Biochemist: The target is an 8.9 kDa family member from Rhipicephalus: MTKFRTYLVVLITATLFLAELSWQATPYKKGKCYFKGKFYEPGEKIYTKPCSIWSCIKTSSTHSYVFGKTCPLPAIRPGCKLSPTKEGIFPKCCPDILCP

The starting antibody Fv is: VH: EVQLVESGGGLVQPGRSLRLSCTTSGFTFSDAFMSWFRQAPGKGLEWVGFITSFDNDDTAEYAAFVKGRFTISRDDSRSIAYLQMTSLKPEDTAVYYCSRVELEGFLHLYWGQGTLVTVSS VL: DILMTQTPLSLSVTPGQPASISCKSSQSLLLGLGRNGLYWYLQKPGQSPQLLIYEASNRVSGVPERFSGSGSGTDFTLKIRRVEAEDVGVYYCMQQLFFPLTFGQGTKVEIK

Modelled complex:
Amino acid sequence: MTKFRTYLVVLITATLFLAELSWQATPYKKGKCYFKGKFYEPGEKIYTKPCSIWSCIKTSSTHSYVFGKTCPLPAIRPGCKLSPTKEGIFPKCCPDILCP
Amino acid sequence: EVQLVESGGGLVQPGRSLRLSCTTSGFTFSDAFMSWFRQAPGKGLEWVGFITSFDNDDTAEYAAFVKGRFTISRDDSRSIAYLQMTSLKPEDTAVYYCSRVELEGFLHLYWGQGTLVTVSS
Amino acid sequence: DILMTQTPLSLSVTPGQPASISCKSSQSLLLGLGRNGLYWYLQKPGQSPQLLIYEASNRVSGVPERFSGSGSGTDFTLKIRRVEAEDVGVYYCMQQLFFPLTFGQGTKVEIK
Repeated sequence: MTKFRTYLVVLITATLFLAELSWQATPYKKGKCYFKGKFYEPGEKIYTKPCSIWSCIKTSSTHSYVFGKTCPLPAIRPGCKLSPTKEGIFPKCCPDILCP
Repeated sequence: EVQLVESGGGLVQPGRSLRLSCTTSGFTFSDAFMSWFRQAPGKGLEWVGFITSFDNDDTAEYAAFVKGRFTISRDDSRSIAYLQMTSLKPEDTAVYYCSRVELEGFLHLYWGQGTLVTVSS
Repeated sequence: DILMTQTPLSLSVTPGQPASISCKSSQSLLLGLGRNGLYWYLQKPGQSPQLLIYEASNRVSGVPERFSGSGSGTDFTLKIRRVEAEDVGVYYCMQQLFFPLTFGQGTKVEIK
């Protein structure tokens, strides 16, 4: 009984400590990108909603960073409007500019 | 000491071409990413693009307004970054800056003094 | 393109007074775990831009403690606790999460 409760308290405190360390620092693996809970290799493409693409770019032997792109949205002239987001992935999902 | 010096600016007619140079020293150029920025007289800053290192196949990214007209390149043997501009428009009139990207954190800590490009008849 | 909106566009400050500059982005700049792809620059008269704050809240080495950055997601603030004469210039926010990299319009800070 007593030994079991001692092990449980140690496990809980160790888990909480590790969680706090994780929150204080960006997750890291040498030469990889971290994005939304996952690690990616340089050169990988990640597609997300709404209609966006993310690229993992190697910046050194030890670091890589993720950069995003969204659909281009130029100034919309009076009388024009955007379609809804289309089916597919970036850039095919980008809205059309609908003018009379 | 890290140094960046832009050159090649001047007065040019619309539709013409111009190549800017960013001459560097005081760091390992071949490992660095290089960015170009511009600033029209009396206006705000604008990102033009950047070029990666040889280990990244010298790939480049551009702002939408310059893609297709401008090309960023590098000569690692001479430690020079270039901005080749073609089909120049009056709207391209600006001071052009190069900047070294600090790879730990992707920071633009070091900037040149700028070179003025004036596109006018 | 990510639109960056600064307010005010101009600020006239008595020496020793605080100053505050707002920057809003058209999309979240959150990278995760409290990090944001938001950067603050100062361009002093006749000089090249210099980076002051990276990832919303971190001062570049050598930047005075009177400068502080805060905010997350789409809303960010640069504060100068006590403005000094050397702080005169144009302040820009920049996002560096989405290509193309984009700046706010700038906030001109003057001493009155």

Where do they meet?

Structural biologist: Mainly along target strands carrying W54, I57 to S60 and Y65 to K69, plus a loop around T26. All structures and outcomes here are computed predictions, not measurements. Antibody residues carry H: or L:, target residues have no prefix, and each chain is numbered sequentially.

Biochemist: What do H:N56->Y and L:F99->A do?

Structural biologist: H:N56 hydrogen-bonds to the K58 backbone; L:F99 lies against I57, F67 and K69 and bonds backbone to backbone with G68. The candidate ranks worse than its parent, the best design so far. No reliable pose emerges, though alanine plausibly leaves hydrophobic surface uncovered.

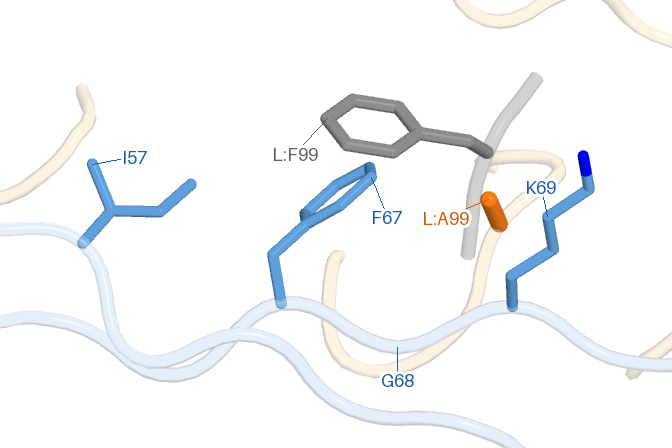
L:F99->A beside I57, F67, G68 and K69, with the old side chain gray, the new orange and target residues blue. Only one of the repeated predictions is pictured each time, with dashes for its possible hydrogen bonds; the text counts only contacts that most of the models share.

Biochemist: And L:L33->P with L:F98->I?

Structural biologist: In CDR-L1, L:L33 touches T26 and P27; in CDR-L3, L:F98 touches W54, G68 and T70. Predicted affinity increases, making this the parent. Proline meets Y34, while isoleucine keeps the phenylalanine's partners, perhaps fitting them more compactly. H:L103 gains a backbone hydrogen bond to T59, although L:R35 loses its bond to T26. Neither replacement can be credited alone.

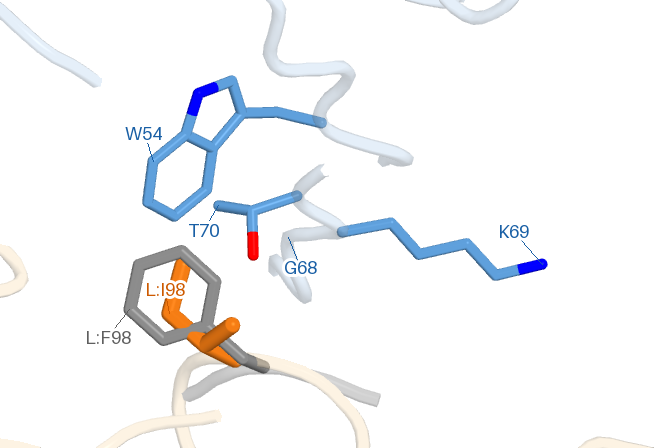
L:F98->I beside W54, G68, K69 and T70.

Biochemist: What about L:Y39->Q and L:I98->V?

Structural biologist: L:Y39 in CDR-L1 has no consistent partner; L:I98 covers W54, G68 and T70. The modelled interaction gets much weaker. There is no dependable pose to explain it, but both side chains shrink, possibly loosening the packing.

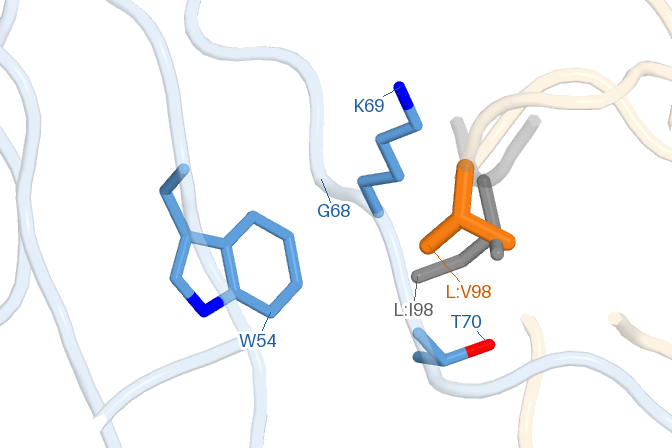
L:I98->V near W54, G68, K69 and T70.

Biochemist: Suppose we combine H:F106->R and L:Q96->W?

Structural biologist: H:F106 in CDR-H3 rests on T59, Y65 and F67, and L:Q96 on F67. This ranks worse. The antibody shifts, with tryptophan still on F67 and arginine hydrogen-bonding to the V66 backbone. A charged group probably substitutes poorly for a ring on this aromatic patch.

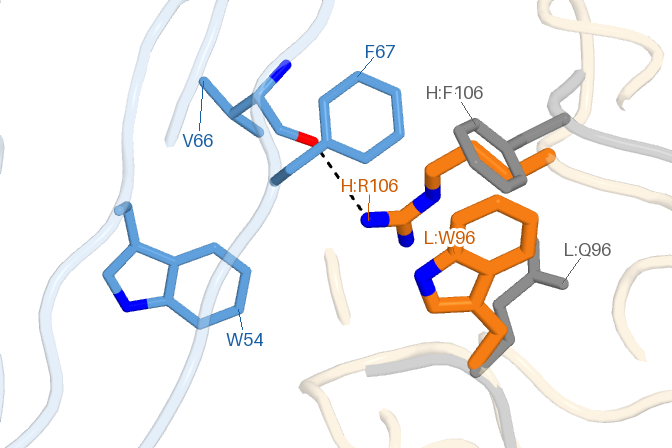
H:F106->R and L:Q96->W near W54, V66 and F67, with the old binder overlaid on the new pose.

Biochemist: How do H:G105->A and L:L97->Y fare?

Structural biologist: H:G105 grazes Y65; L:L97 sits against W54 and pairs its backbone with G68. Predicted affinity decreases, and the pose is uncertain. Tyrosine may be too bulky beside W54, but its effect isn't isolated.

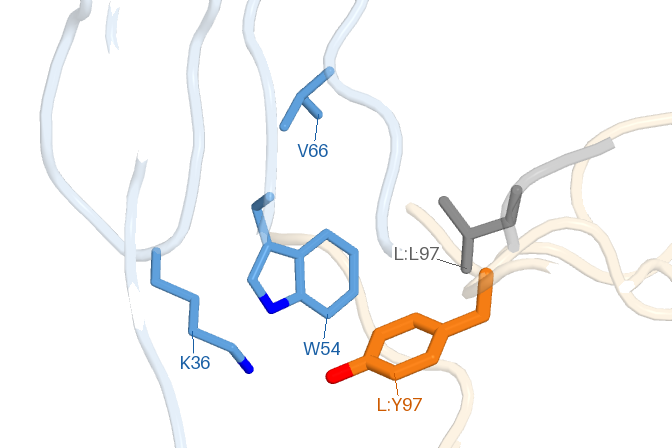
L:L97->Y near K36, W54 and V66.

Biochemist: And H:F33->I with H:E104->N?

Structural biologist: H:F33 in CDR-H1 contacts I57, and H:E104 in CDR-H3 contacts H63. The modelled interaction gets stronger, so both replacements carry forward. Isoleucine settles on T59, asparagine hydrogen-bonds to H63, and H:F50 reaches F67. The neutral amide may suit histidine, while less bulk at H:33 may let neighbours approach.

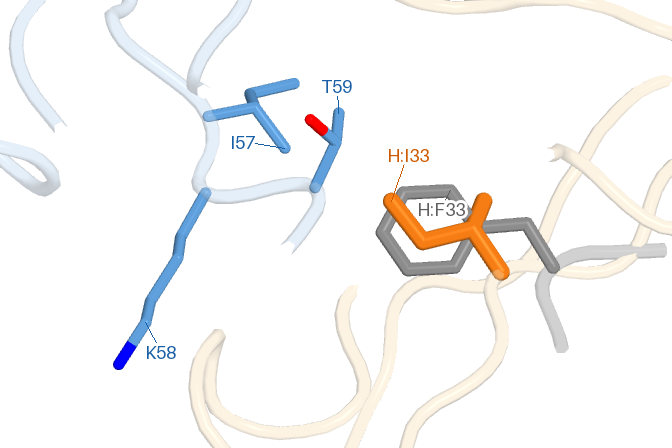
H:F33->I beside I57, K58 and T59.

Biochemist: What about two arginines, L:P33->R and L:Y39->R?

Structural biologist: In this parent, L:P33 skims W23, A25, T26 and Y34, and L:Y39 hydrogen-bonds to Y65. The ranking is essentially unchanged, and the parent stays. L:R33 also touches only lightly and L:R39 preserves the Y65 bond, so they apparently do similar jobs.

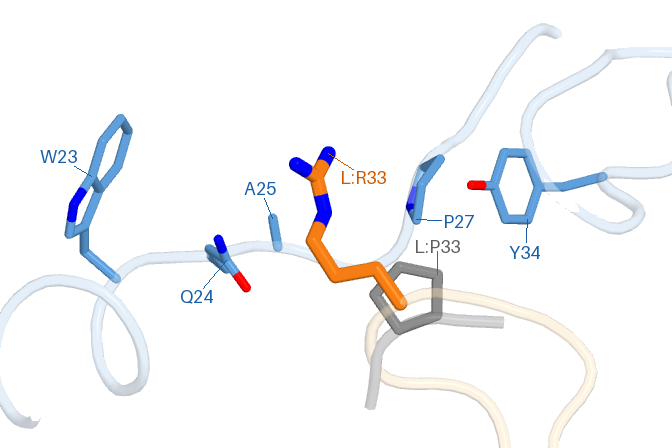
L:P33->R near W23, Q24, A25, P27 and Y34.

Biochemist: What follows from H:L103->I and L:G37->A?

Structural biologist: H:L103 leans on S60, while L:G37 brushes Y65. The candidate ranks worse. Both new residues keep those contacts, which leaves the decline unexplained.

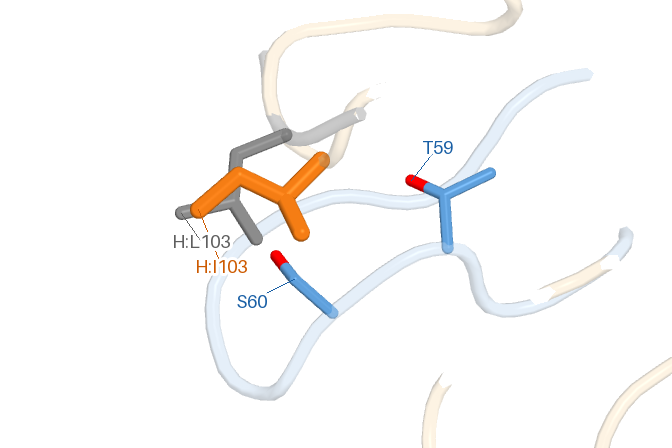
H:L103->I beside T59 and S60.

Biochemist: And L:P33->D with L:G34->N?

Structural biologist: Both CDR-L1 residues lightly touch the stretch around T26. Predicted affinity decreases. Neither new residue holds a lasting contact; losing proline's rigidity and glycine's backbone freedom together may reshape the loop.

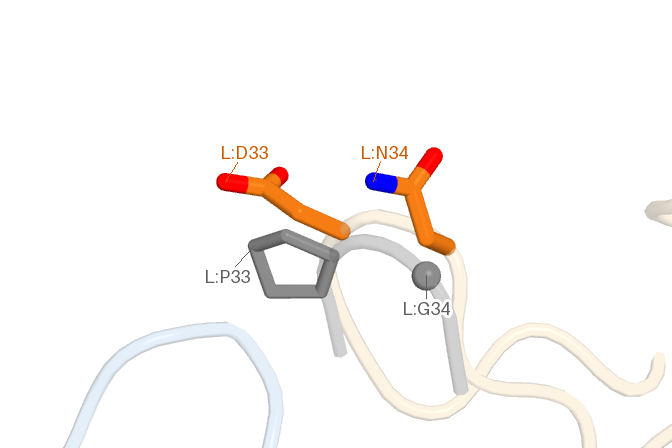
L:P33->D and L:G34->N, with the old binder overlaid on the new pose and no target residue close enough to draw.

Biochemist: How about H:L103->F and L:I98->P?

Structural biologist: H:L103 contacts S60, and L:I98 contacts W54 and G68. This ranks far worse. In a shifted pose, phenylalanine meets T59 and Y65, and proline adds K69 and T70. However, H:F50 and H:F106 both leave F67, and H:F106 leaves Y65. The new contacts probably cannot repay that lost aromatic packing.

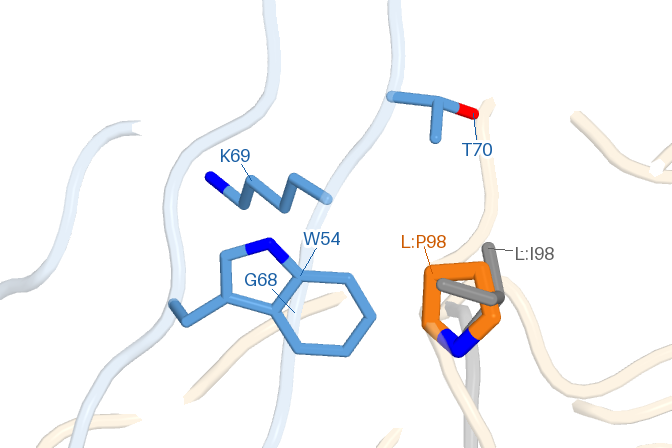
L:I98->P beside W54, G68, K69 and T70.

Biochemist: What happens with H:I33->Y and L:Y39->Q?

Structural biologist: H:I33 rests on T59, and L:Y39 bonds to Y65. Predicted affinity decreases sharply, with no trustworthy pose. Tyrosine may crowd H:33, and glutamine may not reach Y65 as tyrosine and arginine can. Both candidates containing L:Q39 fare badly, though neither tests it alone.

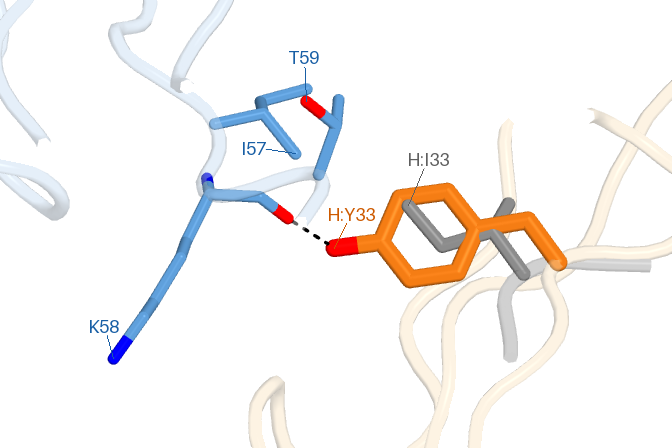
H:I33->Y near I57, K58 and T59.

Biochemist: And L:P33->L with L:G37->D?

Structural biologist: L:P33 makes glancing contacts around T26, as L:G37 does with Y65. The modelled interaction becomes far weaker, and the pose is unresolved. Since the starting design accommodates leucine at L:33, I suspect the charge placed near Y65.

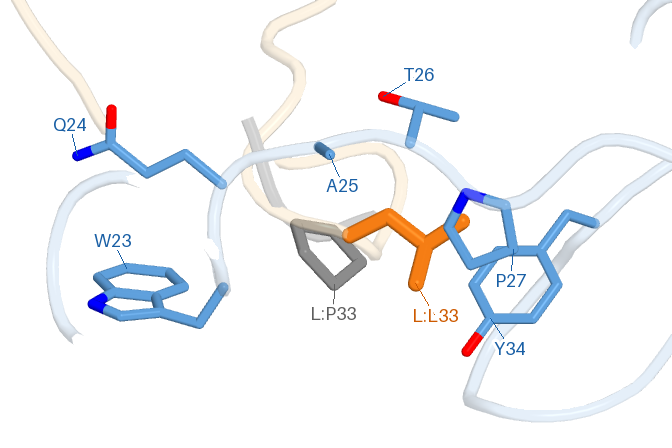
L:P33->L near W23, T26, P27 and Y34, with the variant overlaid on the earlier pose.

Biochemist: What about L:F99->I and L:L101->F?

Structural biologist: Both CDR-L3 residues touch F67; L:F99 also meets K69 and bonds to the G68 backbone. The pair ranks better and becomes the parent. Both still contact F67, and the G68 bond survives. L:Q96 gains a hydrogen bond to Y65, while H:F106 trades F67 for I57. Relocating the ring may improve the fit around F67.

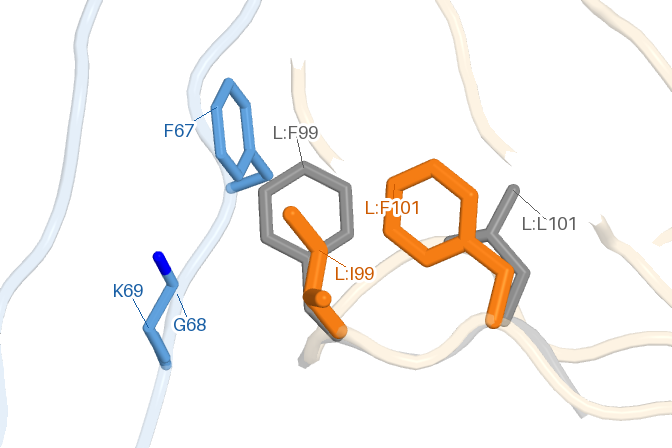
L:F99->I and L:L101->F beside F67, G68 and K69.

Biochemist: How do H:D57->S and L:G37->F compare?

Structural biologist: Neither H:D57, in CDR-H2, nor L:G37 consistently touches the target here. Predicted affinity holds about level, so the parent remains. Serine stays uninvolved, phenylalanine meets Y65, and L:P33 reaches P27. But L:L31 leaves V66 and L:P33 loses a backbone bond to T26, perhaps cancelling the gains.

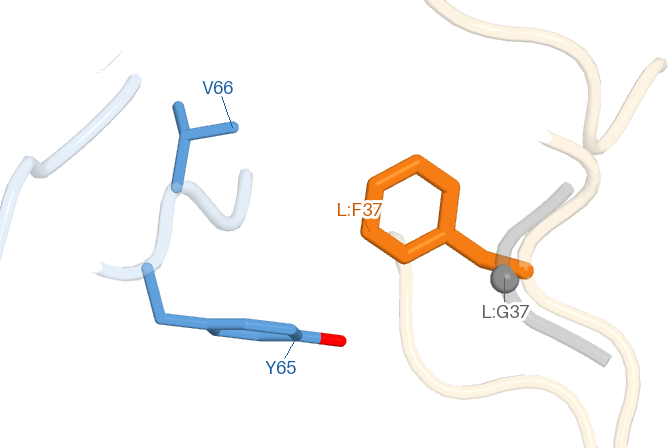
L:G37->F beside Y65 and V66.

Biochemist: And H:G105->R with L:G34->D?

Structural biologist: Neither glycine has a stable partner. The candidate ranks about equally and isn't kept. Arginine only grazes Y65, while aspartate touches A25 and hydrogen-bonds to T26. The same L:L31 and L:P33 contacts disappear, suggesting another even exchange.

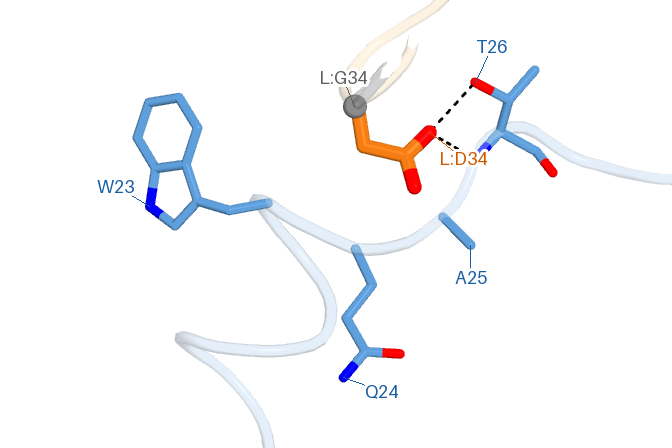
L:G34->D near W23, Q24, A25 and T26.

Biochemist: What if L:G34->D accompanies H:F54->Y instead?

Structural biologist: H:F54 in CDR-H2, like L:G34, lacks a regular contact. The modelled interaction hardly changes, leaving the parent in place. Tyrosine finds no partner, and aspartate repeats its gains and losses. New hydrogen bonds seem to add little when they displace existing contacts.

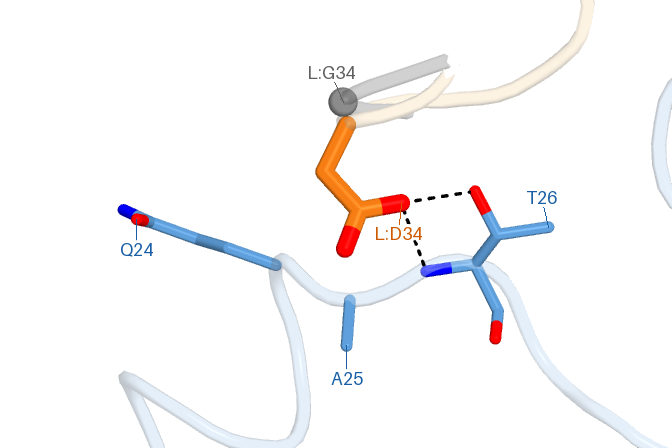
L:G34->D beside Q24, A25 and T26.

Biochemist: And H:I33->L with H:F50->Y?

Structural biologist: H:I33 touches T59, while H:F50 in CDR-H2 spans I57 and F67. Predicted affinity decreases greatly. Leucine moves to I57, tyrosine retains only F67, H:E61 loses F67, and L:L31 loses V66. Altered branching and an added hydroxyl may disturb a closely fitted hydrophobic patch.

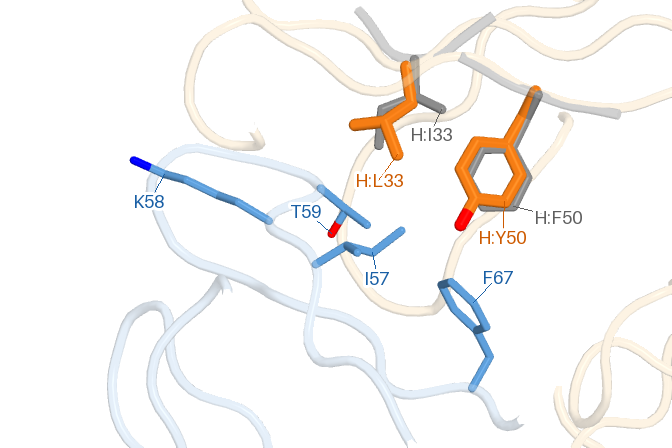
H:I33->L and H:F50->Y near I57, K58, T59 and F67.

Biochemist: Which design ranks best overall?

Structural biologist: The one carrying H:F33->I, H:E104->N, L:L33->P, L:F98->I, L:F99->I and L:L101->F. It ranks far better than the start, with moderate confidence in its predicted interface: VH: EVQLVESGGGLVQPGRSLRLSCTTSGFTFSDAIMSWFRQAPGKGLEWVGFITSFDNDDTAEYAAFVKGRFTISRDDSRSIAYLQMTSLKPEDTAVYYCSRVELNGFLHLYWGQGTLVTVSS VL: DILMTQTPLSLSVTPGQPASISCKSSQSLLLGPGRNGLYWYLQKPGQSPQLLIYEASNRVSGVPERFSGSGSGTDFTLKIRRVEAEDVGVYYCMQQLIIPFTFGQGTKVEIK

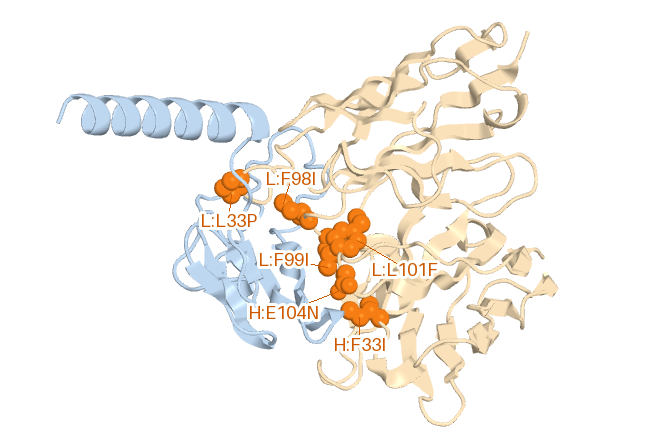
The final complex, with the target pale blue, the binder pale orange and side chains differing from the start as orange spheres.

Biochemist: So what does this target want from a binder?

Structural biologist: The predictions favor hydrophobic cover for its strands: phenylalanines at H:50, H:106 and L:101 over I57, Y65 and F67, and isoleucine at H:33 against T59. They favor aliphatic side chains at L:97 to L:99 against W54 and F67, with backbone hydrogen bonds to G68.

Around that core, the preferred design uses polar partners: H:N104 for S60 and H63, H:N56 for the K58 backbone, and L:Q96 for Y65. H:D55 and H:E61 form salt bridges with K58 and K69, and L:P33 holds T26.

Because the replacements come in pairs, individual warnings are tentative. Still, the predictions argue against charge at H:106, aspartate at L:37, glutamine at L:39, side chains smaller than isoleucine at L:98 or L:99, and tyrosine at H:33, H:50 or L:97.